The target was bacterial 7,8-dihydroneopterin aldolase.

Target sequence: MDRPQALNTQRKREDRDVTIGTTGLKNLRVDCVVGVYDYERAAAQPVLFDIELDYDFAAAAGSDAIGDAIDYDRAATAVTALVQERQFALLESMAEAVAARLLDEMPPVQIVRLEIRKPQAVPAAAGAFVRVERTRV

Starting binder sequence: MELIGQDPNVIFFLLEDNSKLHVLRNPDGTVAIVAIYRDGDDLVGKFLGNDLNFKDISIDEMVEYLSKKYPEADPEEIKEVLEEAKKIIESQ

Predicted starting complex, target first:
């Protein structure tokens, strides 16, 4: 018999561990207009996205149903459409908009972690980047 | 072509070459089309079109437009995607 004292049924029904998991995309490339300089406004450049989405896996793990899990294909598609349409000037503005869109379109997601890279922005370096973490408000 | 899933806003299709075509439903009733495919180590998202309206643009016209933007895909497969997407959208 193994019944820990922390499992007293009357007080513990809300004490179970939360099953937060992370899913996401690495190295999503979208060729899009971004930046403030005239040459940046005139032509698309490769932009790379790393996206992590935290949500409660309990419903998906219990049911093994696609409708209860976060679909990272949906995230790739939403990001692609948003950045192509908005042609952002700043990576910071892009990061805020992408994080907000992912939270809005995927209600189960509680935290978005996002890194956006412009590999061509600084020739002497491996590029420029922005990284954000946003929690559902 | 295979319908691999959908939610209220996006319909997901898998093509024979393992690329994907996703049909996004805009709030105004138009659609956007995104291709998802691999290029080396990259997963590529390519925006093919927006503001496409099945009421205003024939499927054959959409196929012609999309084939110019995504020539790697078979136009007959693009047509099948659009026909199935239209059917799904109009059934709701």
């Amino acid at each position: 018999m193994d019944r820990p004292q922390a499992l007293n049924t009357q007080r513990k029904r809300e004490d179970r561990d939360v099953t937060i998991g992370t899913t996401g995309l690495k190295n999503l490339r979208v060729d899009c207009v971004v930046g403030v300089y005239d040459y940046e406004r005139a032509a698309a450049q490769p932009v790379l996205f790393d996206i992590e989405l935290d949500y409660d896996f309990a419903a998906a793990a219990g049911s093994d149903a696609i409708g209860d899990a976060i679909d990272y294909d949906r995230a790739a598609t939403a990001v692609t459409a948003l950045v192509q349409e908005r042609q952002f000037a700043l990576l910071e503005s892009m990061a805020e908009a992408v994080a907000a869109r992912l939270l809005d379109e995927m209600p189960p997601v509680q935290i978005v972690r996002l890194e956006i890279r412009k590999p061509q922005a600084v020739p002497a370096a491996a590029g420029a980047f922005v990284r954000v973490e946003r929690t559902r408000v | 072509m295979e319908l691999i899933g959908q939610d209220p806003n996006v319909i997901f299709f898998l093509l024979e070459d393992n690329s994907k075509l996703h049909v996004l439903r805009n709030p105004d009733g138009t659609v956007a089309i995104v291709a998802i495919y691999r290029d080396g180590d990259d997963l590529v998202g390519k925006f093919l079109g927006n503001d496409l309206n099945f009421k205003d643009i024939s499927i054959d016209e959409m196929v012609e437009y999309l084939s110019k933007k995504y020539p790697e895909a078979d136009p007959e497969e693009i047509k099948e995607v659009l026909e199935e997407a239209k059917k799904i959208i109009e059934s709701q």

Every structure and binding outcome described here came from computation, not from experiment.

Editing the starting binder by H22R/V44E/G45T was predicted to make it bind far less strongly. Binder His22 had lain against target Asp73 and hydrogen-bonded to Thr77, Val44 had only grazed the target, and Gly45 had formed a backbone hydrogen bond with target Arg29. The mutant could not be placed reliably, and no single mutation could be blamed. The starting binder remained the working design.

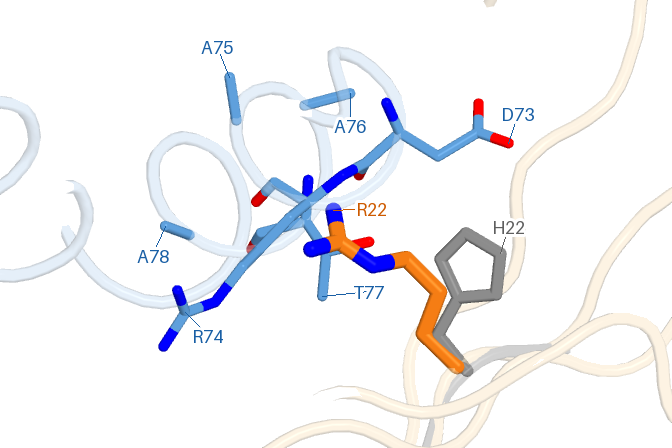
H22R is laid onto the earlier pose near target Asp73 and Thr77, with the old side chain gray, the new one orange and target residues blue. These views use one predicted model apiece and draw its polar contacts as dashes; some don't hold up in repeat predictions, and the text doesn't count them.

The D7W substitution sharply reduced predicted affinity. Binder Asp7, on the first strand, had formed a salt bridge with target Arg74. Tryptophan rested against that arginine instead, and binder Phe12 lost contact with target Asp73, suggesting that the bulky ring disturbed nearby packing.

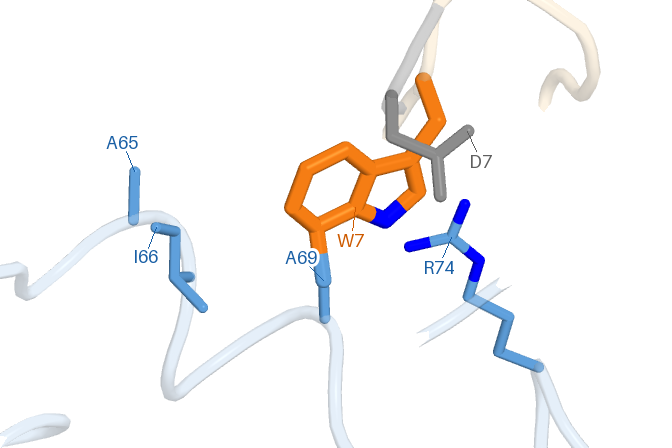
D7W is shown with target Ala65, Ile66, Ala69 and Arg74.

Given D39T, the binder was expected to bind about as before. Binder Asp39, on the fourth strand, had paired with target Arg29, whereas threonine made no lasting contact. That salt bridge appeared dispensable, perhaps because binder Asp42 also paired with the same arginine. The mutation was not kept.

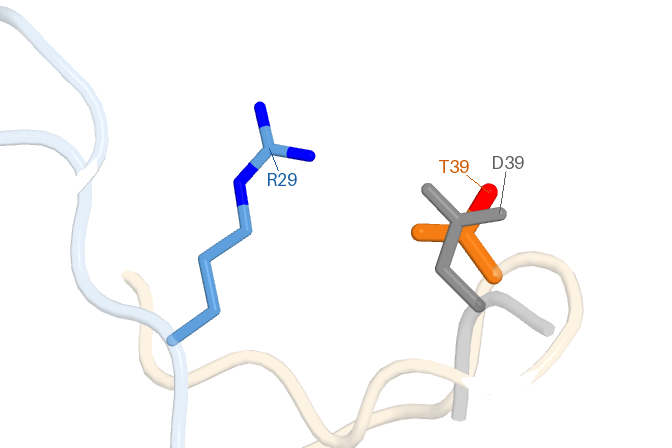
D39T is shown with target Arg29.

D42P looked like a major downgrade in silico. Binder Asp42, on the fifth strand, had hydrogen-bonded to target Asn27 and formed a salt bridge with Arg29. The mutant had no dependable pose. Proline lacks both the charge and a backbone amide hydrogen, so it may also have distorted the strand where neighbouring binder Leu43 paired with the target's backbone.

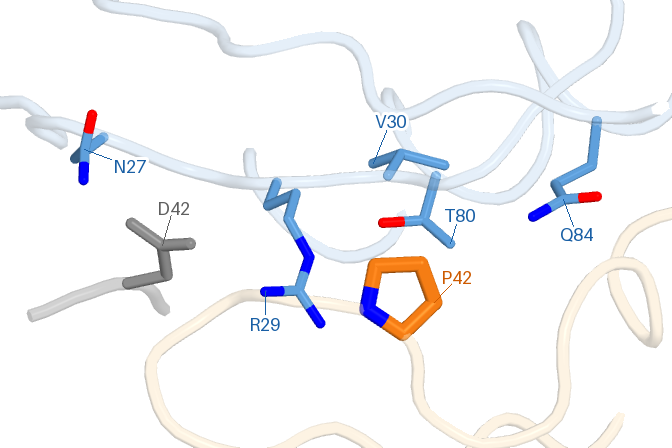
D42P is laid onto the earlier pose beside target Asn27 and Arg29.

With H22N/I36L, the modelled binder held the target more tightly. On the binder's third strand, Asn22 preserved the hydrogen bond to target Thr77 but gave up histidine's packing on Asp73. On the fourth, Leu36 kept isoleucine's contact with target Ala76 and also reached Asp73. The pair may have fitted this helix better, though their contributions were not separated. This mutant became the working design.

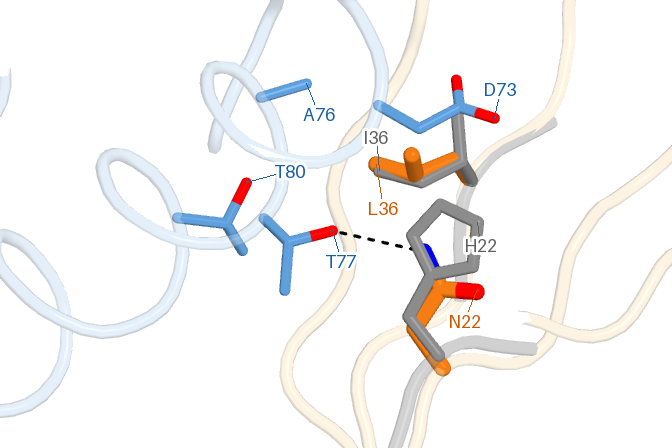
H22N/I36L is shown with target Asp73, Ala76, Thr77 and Thr80.

The D7L mutant was predicted to bind about as tightly as the working design and was not adopted. Binder Leu7 traded the salt bridge with target Arg74 for packing against it. Since leucine was tolerated, the earlier penalty for tryptophan probably reflected size or shape more than lost charge.

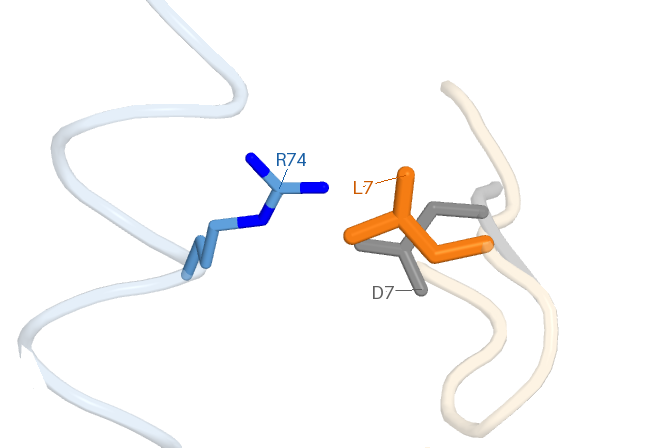
D7L is shown with target Arg74.

Editing the binder by F47L/N50P/D51G strengthened predicted binding. Binder Phe47, on the fifth strand, had rested on target Ala81 and Gln84; leucine lay against Gln84 and Glu85, with a backbone hydrogen bond to Gln84. In the following binder loop, Asn50 had no steady contact in the working design, whereas proline leaned on target Glu85. Position 51 made no lasting contact before or after. A smaller side chain and a reshaped loop may together have settled this end against the helix. All three mutations were carried forward.

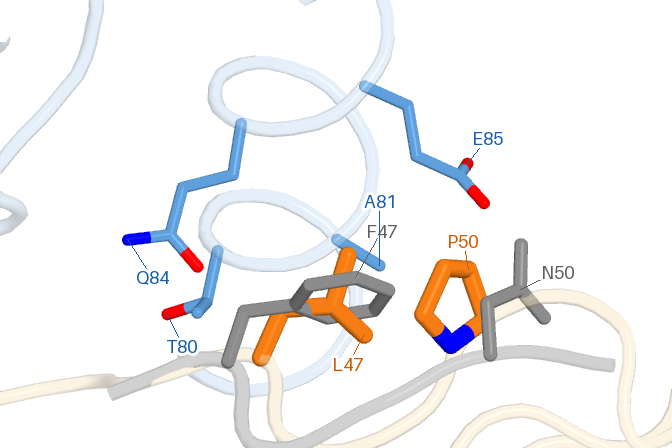
F47L and N50P are shown with target Ala81, Gln84 and Glu85.

The L36Q/D41L/K46V substitutions greatly reduced computed affinity and left the binder's placement uncertain. Binder Leu36 had packed on target Asp73 and Ala76, while Asp41 had merely brushed target Asn27, and Lys46 target Thr80 and Gln84. A polar glutamine against alanine was a plausible cause, but it was not tested alone.

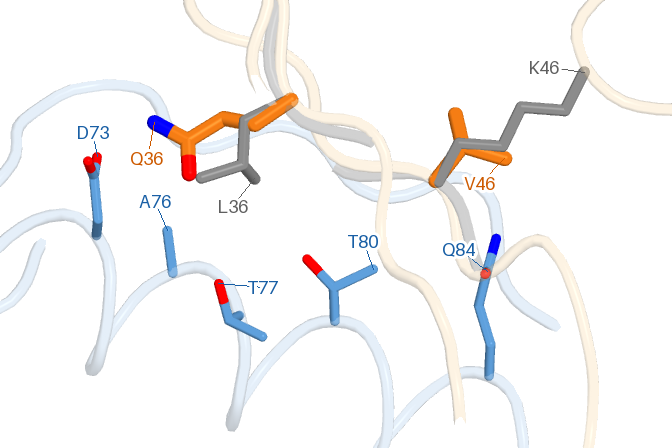
L36Q and K46V are laid onto the earlier pose near target Asp73, Ala76, Thr80 and Gln84.

Given D39W/L47W, the binder was expected to bind worse. Binder Trp47 kept leucine's contacts with target Gln84 and Glu85 and added Ala81. However, Trp39 lost aspartate's packing and salt bridge with target Arg29, and binder Asp42 lost the same interactions. Leaving that arginine without either acidic partner may have outweighed the added packing, although neither tryptophan was isolated.

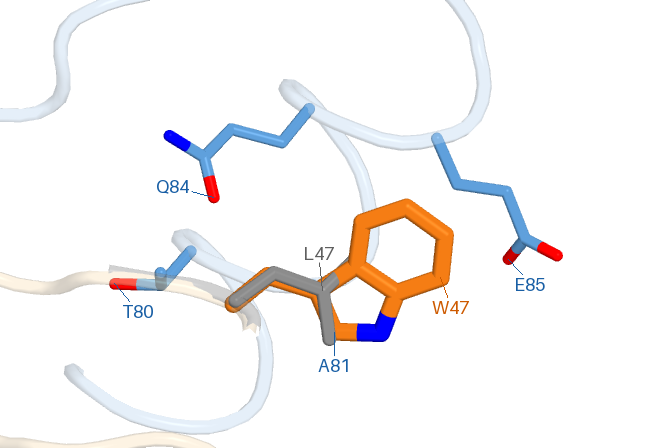
L47W is shown with target Ala81, Gln84 and Glu85.

G45W looked like a severe downgrade in silico, with no credible bound pose. Binder Gly45 had hydrogen-bonded to the backbone of target Arg29, where the binder's fifth strand ran alongside a target strand. Such a close approach probably left no room for an indole ring.

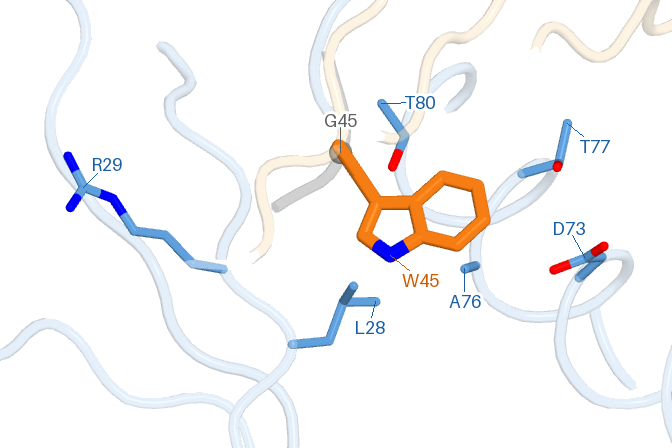
G45W is shown with target Leu28, Arg29, Ala76 and Thr80.

With N22H/G45V, predicted binding was far looser, and again no pose could be trusted. Binder Asn22 had hydrogen-bonded to target Thr77, but so had histidine in the starting design. Suspicion therefore fell mainly on binder position 45, at the backbone pairing with target Arg29, where threonine, tryptophan and now valine had each accompanied a loss of the pose.

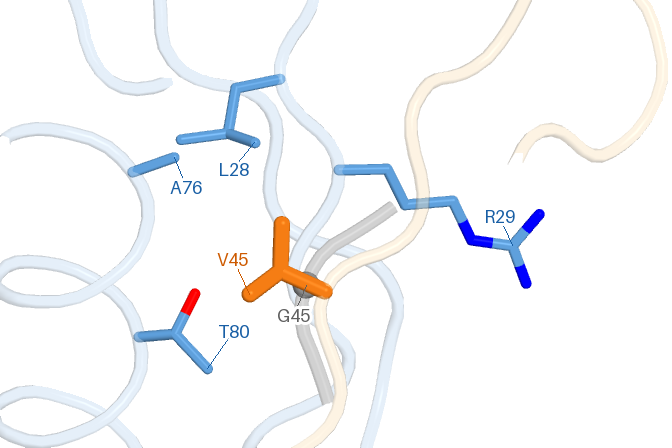
G45V is shown with target Leu28, Arg29, Ala76 and Thr80.

The F12Y mutant was modelled as binding about as tightly as the working design. Binder Phe12, on the second strand, had covered target Ile70, Asp73 and Arg74. Tyrosine stayed on Asp73 and Arg74 but lost Ile70. Either aromatic ring seemed adequate, and phenylalanine was retained.

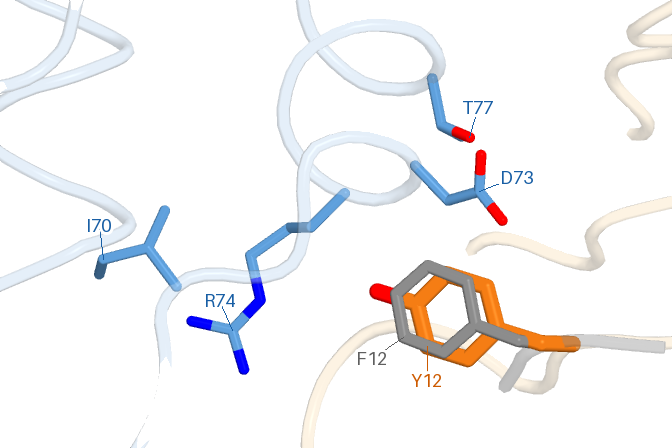
F12Y is shown with target Ile70, Asp73 and Arg74.

Editing the binder by V10M was predicted to make it bind more strongly. Binder Val10, also on the second strand, had scarcely reached target Thr77. Methionine packed against target Arg74, Thr77, Ala78 and Glu105, and binder Asn22 gained packing on Thr77. The longer, flexible side chain apparently filled space between the target's helices that valine could not reach. This mutant became the working design.

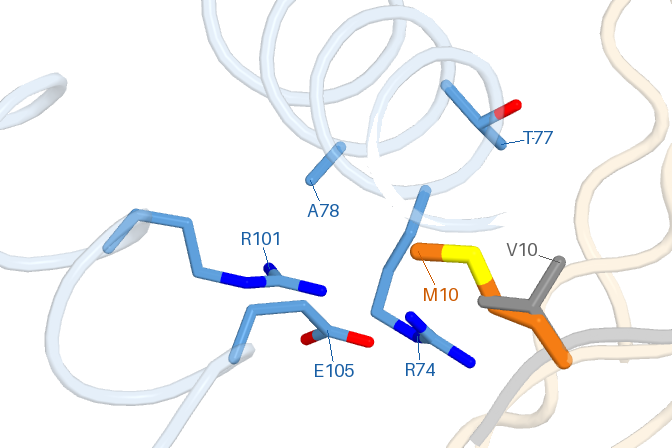
V10M is shown with target Arg74, Thr77, Ala78 and Glu105.

The R25L/D42Y/N53D substitutions cut predicted affinity sharply and gave no convincing pose. Binder Arg25 and Asn53 had made no sustained target contact, whereas Asp42 had packed on target Arg29 and paired with its charge. Losing that acid was the likeliest cause, consistent with D42P, though effects of the other mutations on the binder's fold could not be excluded.

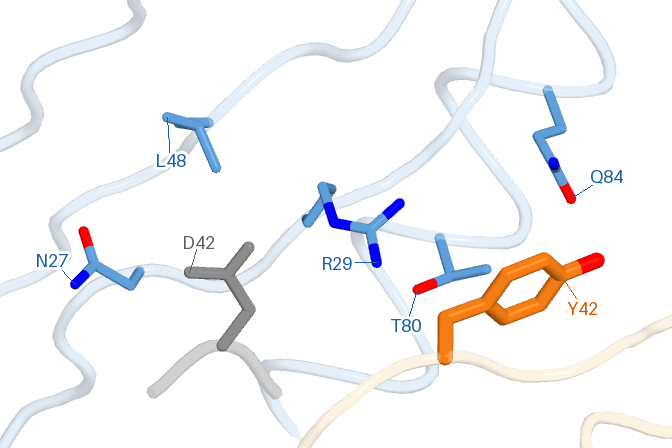
D42Y is laid onto the earlier pose beside target Asn27 and Arg29.

Given F12L/L36R/L43M, the binder was expected to bind much worse. Binder Leu12 touched target Asp73 but lost phenylalanine's contacts with Ile70 and Arg74. Binder Arg36 kept leucine's packing on target Asp73 and Ala76 and added a salt bridge to Asp73. Binder Met43 preserved the backbone bonds to target Asn27 and Arg29 but no longer packed on Leu28. Elsewhere, binder Met10 lost target Ala78, while binder Val44 gained Arg29. The new contacts apparently could not offset the lost hydrophobic packing.

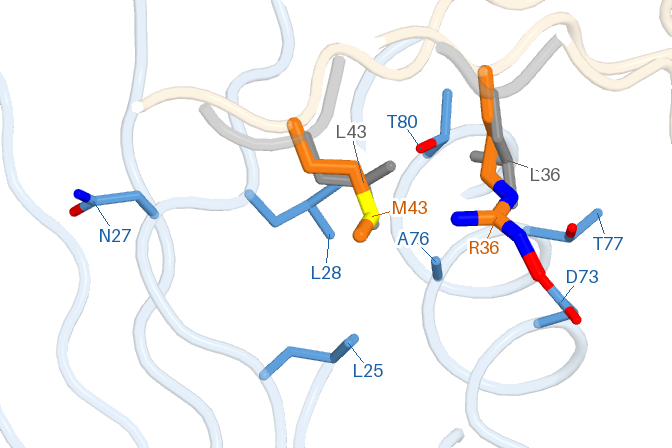
L43M and L36R are shown with target Leu28, Asp73 and Ala76.

M10T/N22G looked like a large downgrade in silico. Neither new residue kept a steady contact, so binder Met10's packing on target Arg74, Thr77, Ala78 and Glu105 disappeared along with Asn22's hold on Thr77. Binder Phe12 lost target Ile70 and gained Thr77, and binder Val44 gained target Arg29. Shortening both side chains probably left the helix poorly covered.

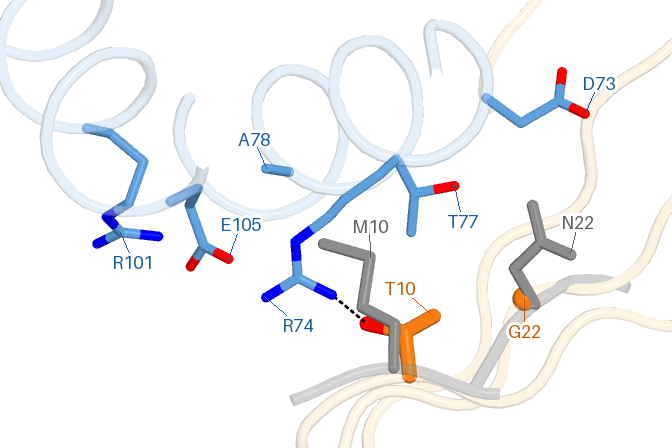
M10T/N22G is shown with target Arg74, Thr77, Ala78 and Glu105.

The best design overall carried V10M/H22N/I36L/F47L/N50P/D51G. It had a confidently modelled interface and was predicted to bind far better than the starting binder.

Final binder sequence: MELIGQDPNMIFFLLEDNSKLNVLRNPDGTVAIVALYRDGDDLVGKLLGPGLNFKDISIDEMVEYLSKKYPEADPEEIKEVLEEAKKIIESQ

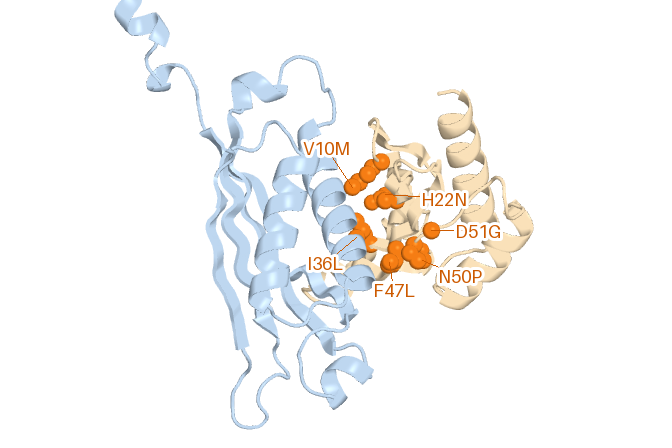
The whole final complex is shown with the target pale blue, the binder pale orange and the side chains that differ from the start as orange spheres.

The predictions favored a binder that paired one strand with the target's Asn27 to Arg29 segment and laid its sheet over the adjacent helix. On that binder strand, they favored Gly45 for close backbone approach, Leu43 for backbone pairing and packing on target Leu28, and an acidic Asp42 facing target Arg29. Every mutant that replaced Gly45 or Asp42 lost its pose, making those the clearest positions to leave alone.

Over the helix, the predictions favored well-fitted, mostly hydrophobic binder side chains: a long methionine at 10 reaching target Ala78 and Glu105, an aromatic ring at 12 over target Asp73 and Arg74, and leucine at 36 against target Ala76. Binder Asn22 supplied a hydrogen bond to target Thr77, and Leu47 and Pro50 covered the region around target Gln84 and Glu85, though these and Leu36 were gained only in combination. Binder Val34, against target Thr77 and Thr80, and Lys20, paired with target Asp73, were never varied. The salt bridges from binder Asp7 and Asp39 each appeared expendable. The predictions argued against tryptophan at binder position 7, against shortening positions 10 and 22 together, and against trading hydrophobic packing for an extra charge pair.